Minibinder mutations against a DUF669 domain-containing protein

The target is a DUF669 domain-containing protein.

Target sequence: MFTVDHSKGDSFEPIKPGEYEATVMHFEEKTAASGNKRLVVDYEIRSDVEQPCQGQKILYDNFTVTENAMWRFHQASKAAGFPNGMKFKDHIEWANAFLNKPVRLVVGEREHNGKKYPEVKAFKPSEESAPNADPVNISDDDVPF

Starting binder: MSKYEKYYNFFSDFVEERGYDFEEFKKNASEETFERLMREAVDYYGPALSEEEKEEMRRYFRMIVEEILRERRQ

Folding the sequences together gives this model.
């Protein structure tokens, strides 16, 4: 037997413009009528960081796979801690590497059919350690002196 | 591909990214919505562009939208 307490469920406040520590939680590839590809990425606002809107999701962030939109891939890569010069076979390999990364999101607002939604405007490196960061296991060959 | 076709695809792709069906959007969107999406598309692509390239993109987007609206009236 339990007593229903809505404050212990998913109690959501509006996600206002600002910066949030988030985790990359999901991606999906879509193909536009033009034939161009895009990734649709979803994020979760981290519950292990003291901030508003813990546990809420920011949905439908688009990464268009065209030369003029590659700046987002580069900014997100730096935010996720990918080393400069890291190579990816394609955008799907990149997206798989991006999954589960902590990133700091600069969130604004967009409008669709008269309603306002959060929009990811920019990416910054996380200022908060990942909650389950794996220990680095480096052989002596990987640390030359 | 011509510059017109290139910028047409940039605009149509962006409209789809914002959750619209582009064919329905061409028939039914308000002029205010067209103007908003043109501005937002320039902002989305803009970090990779010079100011001259942004002005070119704005010119082509305006041309494309005006043609869509002209065709709607026929």

All structures and binding effects described here are computed, not measured.

The first candidate changes the binder by Asp13→Leu and Arg18→Tyr, both in helix 1. Asp13 hydrogen-bonds to target Ser34 and Asn36. Arg18 lies against the target's like-charged Arg110, salt-bridges to Glu119 and bonds through its backbone to His112. The call for this pair is that predicted binding is sharply down. No reliable pose emerges, perhaps because those polar links help position the helix. The starting design remains the incumbent.

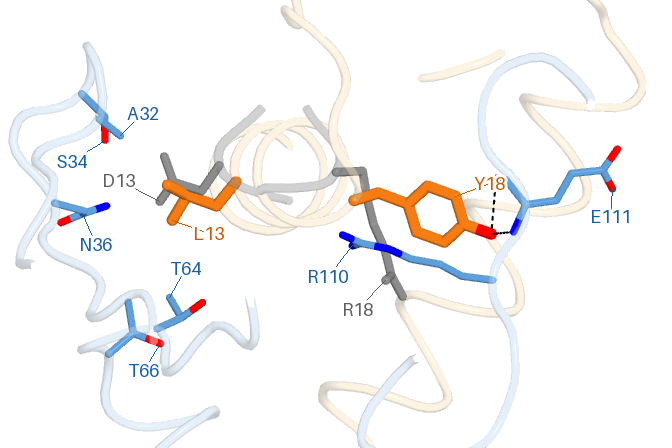
Asp13→Leu and Arg18→Tyr, with old side chains gray, new ones orange, and target residues including Ser34, Asn36 and Arg110 blue. The close-ups each come from a single predicted structure, whose polar contacts are dashed; only those that persist from model to model count as bonds in the text.

Next, Glu17→Phe accompanies Arg18→Glu, which reverses the charge facing target Glu119. Glu17, in helix 1, rests on target Arg38 and Asn62 and hydrogen-bonds to Thr64 and, by its backbone, Asn62. On this target, the pair is a probable large impairment. The binder cannot be placed confidently. Repulsion from Glu119 is plausible, but neither mutation is isolated.

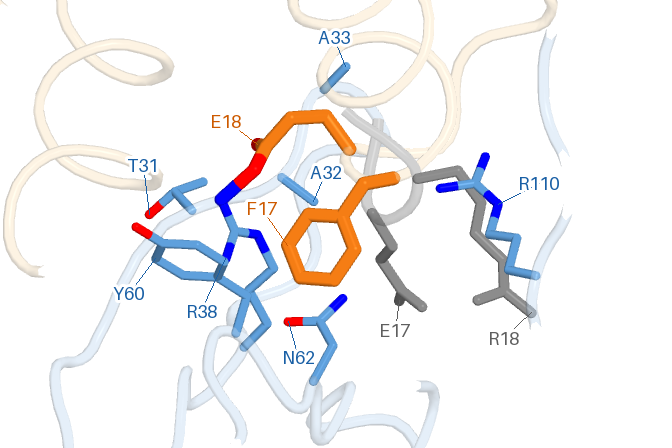
Glu17→Phe and Arg18→Glu with target Arg38, Asn62 and Arg110.

Glu17→Phe returns with Tyr44→Arg. Binder Tyr44, in helix 3, nestles against target Thr64, Ala69 and Arg72, with hydrogen bonds to Asn62, Thr64 and Trp71. The candidate logs as likely far looser than the incumbent. Its pose is unresolved; an arginine may sit poorly beside the target's positive Arg72.

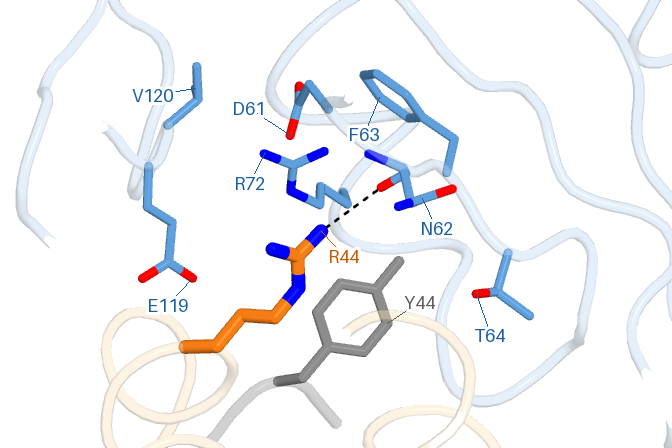
Tyr44→Arg with target Asn62, Thr64 and Arg72.

Tyr44→Leu replaces the same ring, while Pro47→Leu alters a binder loop residue touching target Trp71. With these mutations, modelled binding comes out much weaker than the incumbent's, and without a dependable pose. Leucine is hydrophobic but lacks tyrosine's flat ring and hydroxyl, which this site may need.

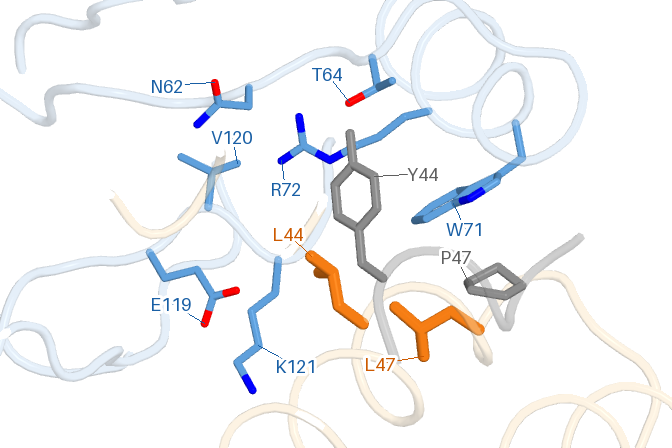
Tyr44→Leu and Pro47→Leu with target Thr64, Trp71 and Arg72.

Gly19→Ser comes with Arg36→Asn. The binder's loop residue Gly19 only grazes target His112, while Arg36, in helix 3, leans on target Glu111 and hydrogen-bonds to its backbone. The prediction here is that binding is down. The new contacts are uncertain, though asparagine may be too short to reach Glu111.

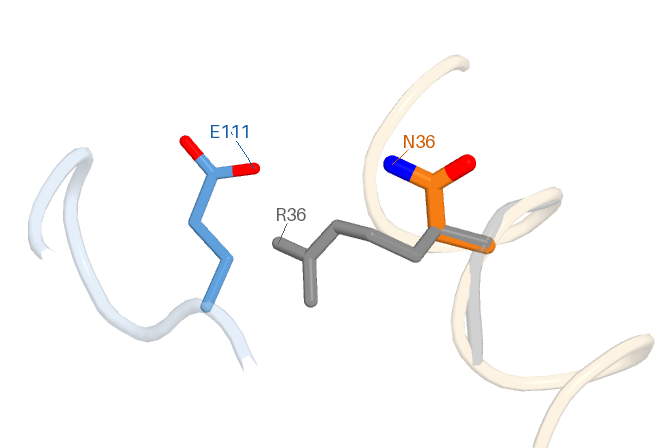
Arg36→Asn with target Glu111.

The next mutations are Glu16→Leu in helix 1 and Ala48→Asn in a loop. Glu16 touches target Ala32 and hydrogen-bonds to the Ala33 backbone; Ala48 touches target Asn68. The probable effect is a severe impairment. No trustworthy pose is found. Leucine's side chain cannot hydrogen-bond, which may account for part of the loss.

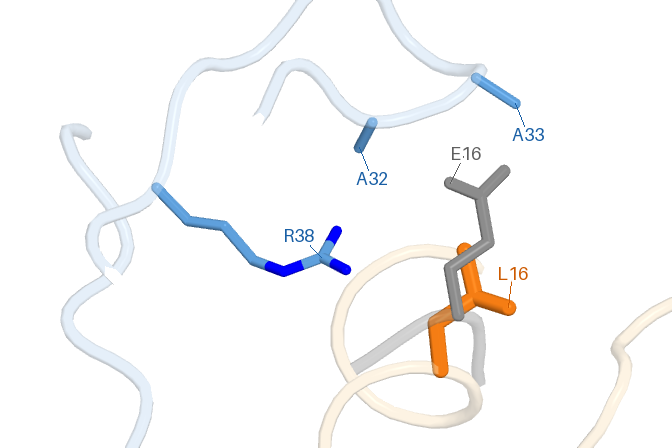
Glu16→Leu with target Ala32, Ala33 and Arg38.

Gly19→His and Pro47→Val revisit the binder loop positions beside target His112 and Trp71, respectively. This candidate logs as likely on par with the incumbent. His19 meets target Tyr60 and Arg110, hydrogen-bonding to Arg110 and, through its backbone, His112. Val47 keeps the contact with target Trp71, against which binder Tyr44 now packs too. At target Asn68, binder Tyr45 gains a backbone hydrogen bond while Ala48 loses contact. The added contacts bring no evident net benefit, and neither mutation is kept.

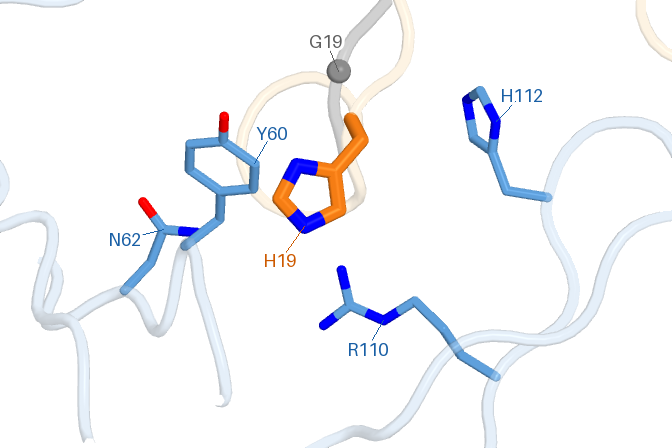
Gly19→His with target Tyr60, Arg110 and His112.

Asp13→Asn neutralizes the partner of target Ser34 and Asn36, and Tyr45→Ser removes a helix 3 ring lying on target Asn68 and Ala69. With both, computed binding comes out far weaker than the incumbent's. The model settles on no clear pose. Lost ring packing, altered hydrogen bonding or both could be responsible.

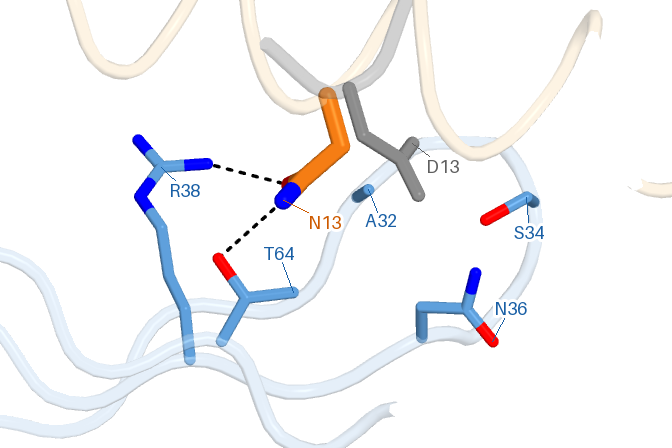
Asp13→Asn with target Ser34, Asn36 and Arg38.

Phe10→Tyr and Glu17→Tyr both fall in helix 1. Phe10 touches target Asn68, and Glu17 sits on the target's strand residues Arg38, Asn62 and Thr64. The call is that predicted binding is up. Tyr10 keeps its packing and adds a hydrogen bond to Asn68. Tyr17 retains only packing against Asn62, and binder Tyr44 stops packing against Thr64. The new hydroxyl at position 10 may outweigh these losses, although the ring at 17 could also contribute. This candidate becomes the incumbent, with both mutations.

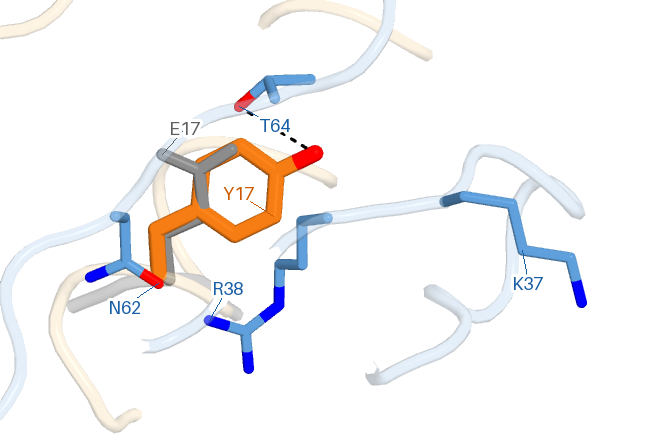
Glu17→Tyr with target Arg38, Asn62 and Thr64.

On that background come Tyr17→Phe and Ala48→Leu, at residues touching target Asn62 and Asn68, respectively. On this target, they are a probable large improvement. Phe17 spreads across target Arg38, Asn62 and Thr64, Leu48 contacts target Trp71 instead of Asn68, and binder Tyr44 regains its packing against Thr64. The ring may seat better without a hydroxyl, and leucine may bury more of the tryptophan, but their shares cannot be separated. Both carry forward in the new incumbent.

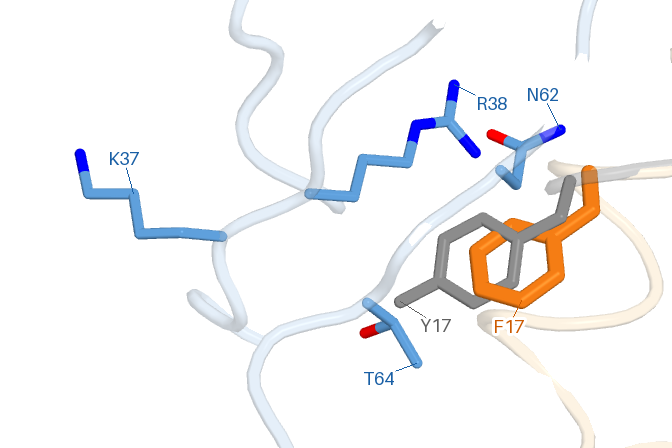
Tyr17→Phe with target Arg38, Asn62 and Thr64.

Arg18→Leu and Arg36→His replace the binder arginines that, in this incumbent, salt-bridge to target Glu119 and Glu111, respectively. The entry reads likely much looser than the incumbent. The binder adopts a different pose, with Leu18 against target Arg38 and Asn62 and its backbone bonded to Thr64, while His36 finds no stable partner. The charge pairs may be what holds the earlier orientation.

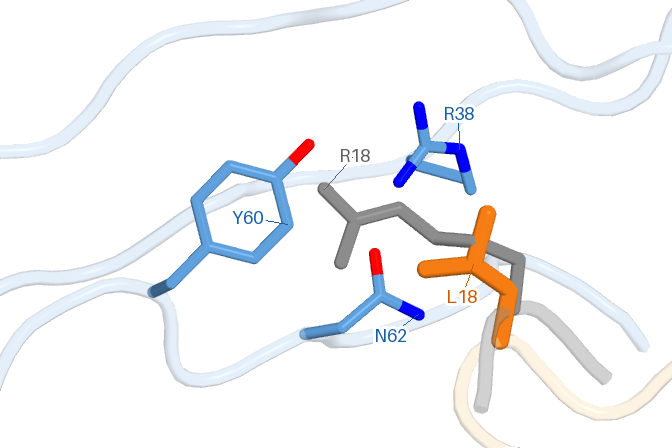
Arg18→Leu with target Arg38, Tyr60 and Asn62, the earlier binder overlaid on the candidate's pose.

Phe17→Asp and Arg36→Asn exchange the ring over target Arg38, Asn62 and Thr64 and the arginine at target Glu111. Predicted binding comes out far weaker than the incumbent's. Asp17 salt-bridges to Arg38 and hydrogen-bonds to Asn62 and Thr64, and binder Tyr44 gains a bond to Thr64. However, Asn36 makes no lasting contact, and binder Tyr10 loses its bond to the target's Asn68 backbone. The new polar links apparently cannot make up for losing the ring and the arginine together.

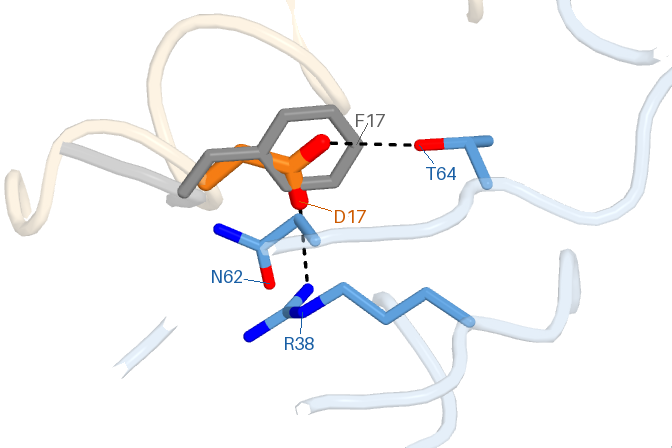
Phe17→Asp with target Arg38, Asn62 and Thr64.

Arg18→Pro replaces the partner of target Arg110, His112 and Glu119, and Tyr45→Gly removes the side chain covering target Asn68 and Ala69. The call is that expected binding is steeply down. There is no credible pose to inspect. Proline and glycine both tend to destabilize helices, so the binder's fold may suffer along with its contacts.

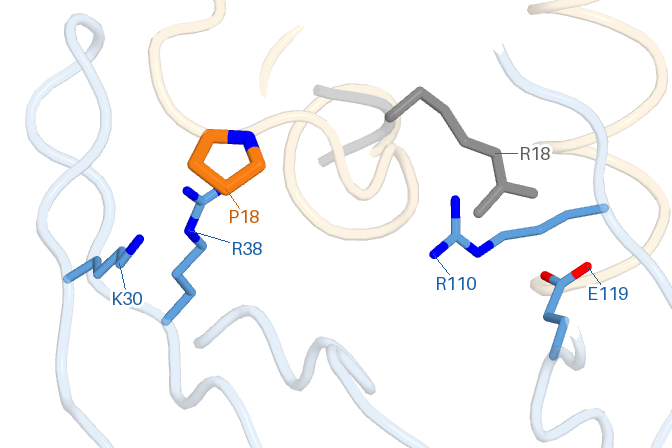
Arg18→Pro with target Arg110 and Glu119, the candidate overlaid on the incumbent's pose.

Asp13→Gln and Arg18→Asn put neutral amides where charged binder residues engage target Ser34 and Asn36, and target Glu119, respectively. A major impairment is probable. The binder's placement is again uncertain. Polarity alone seems insufficient, with charge or reach likely mattering at one or both positions.

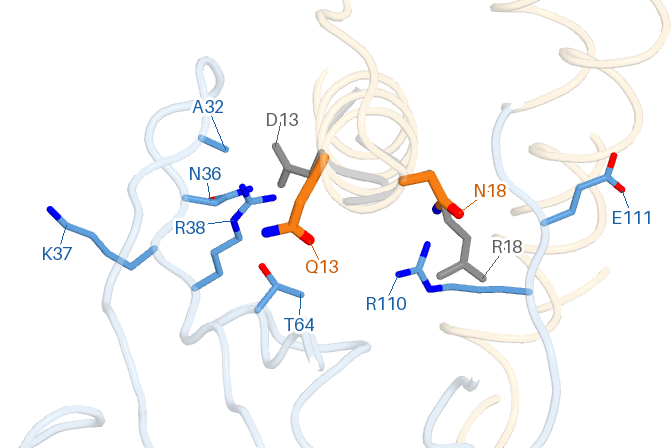
Asp13→Gln and Arg18→Asn with target Asn36, Arg38 and Arg110, the candidate overlaid on the incumbent's pose.

Tyr45→Met changes the ring on target Asn68 and Ala69, and Pro47→Leu changes a neighbor of target Trp71. The candidate logs as likely looser than the incumbent. In an altered pose, Met45 meets target Trp71 and Leu47 meets target Val106. These flexible side chains may define the fit less precisely than tyrosine and proline do.

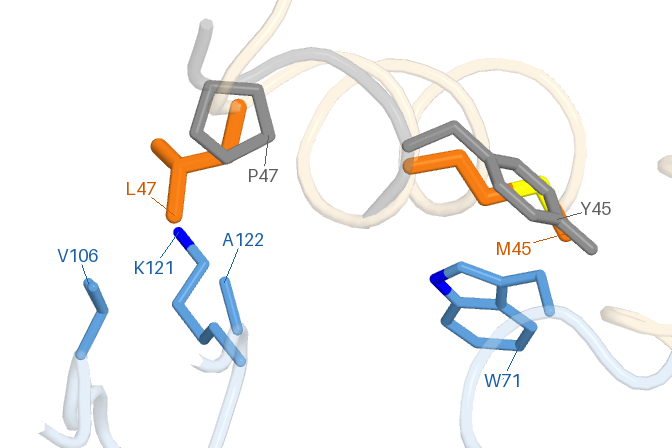
Tyr45→Met and Pro47→Leu with target Trp71 and Val106, the earlier binder overlaid on the candidate's pose.

Asn9→Ala and Tyr10→Leu are adjacent in helix 1. Asn9 touches target Ser34, while Tyr10 lies against target Thr66 and Asn68 and hydrogen-bonds to the latter's side chain and backbone. With this pair, modelled binding comes out much weaker than the incumbent's. Ala9 only brushes target Ser34 and Asn36, Leu10 keeps just the Asn68 packing, and binder Tyr45 loses target Ala69. This fits a role for the Tyr10 hydroxyl, though shortening Asn9 may also cost something.

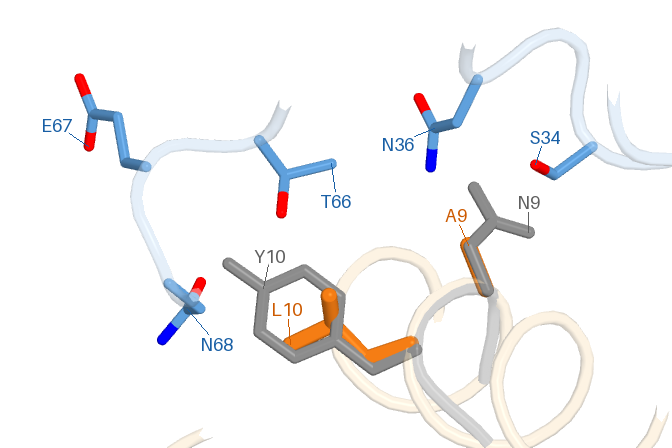
Asn9→Ala and Tyr10→Leu with target Ser34, Thr66 and Asn68.

The best design overall carries Phe10→Tyr, Glu17→Phe (by way of tyrosine) and Ala48→Leu. It is predicted to bind far better than the start, with a confidently modelled interface.

Final binder: MSKYEKYYNYFSDFVEFRGYDFEEFKKNASEETFERLMREAVDYYGPLLSEEEKEEMRRYFRMIVEEILRERRQ

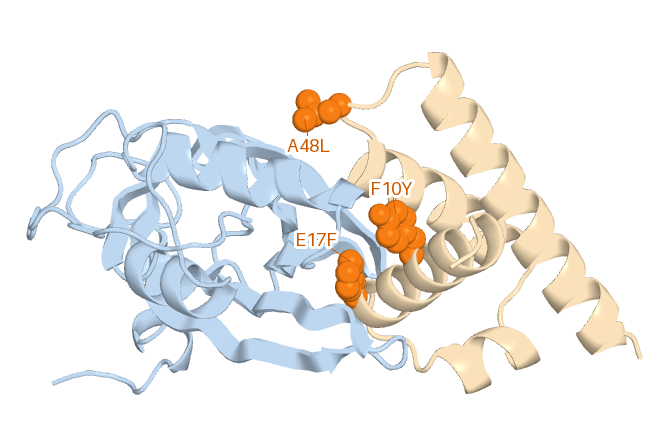
The whole final complex, with the target pale blue, the binder pale orange and the side chains that differ from the start as orange spheres.

In binder helix 1, the predictions favor a hydrogen-bonding aromatic at position 10 for target Asn68 and a nonpolar ring at 17 over target Arg38, Asn62 and Thr64. In the loop after helix 3, they favor a hydrophobic leucine at 48 against target Trp71. All mutations come in pairs, so each individual preference is an inference, and Phe17 does not rescue candidates that also lose Arg18 or Tyr44.

The predictions also favor keeping the binder's Tyr44 and Tyr45 against the target helix spanning Asn68 to Arg72, its acidic Asp13 and Glu16 along target Ala32 to Asn36, and its long, positive Arg18 and Arg36 opposite target Glu119 and Glu111. Binder positions 19 and 47 tolerate histidine and valine together, without predicted gain. The changes to avoid are removing those charges, trading the tyrosines for nonaromatic residues, and putting proline or glycine into the contact helices. Extra hydrogen bonds or a new salt bridge do not by themselves signal better predicted binding.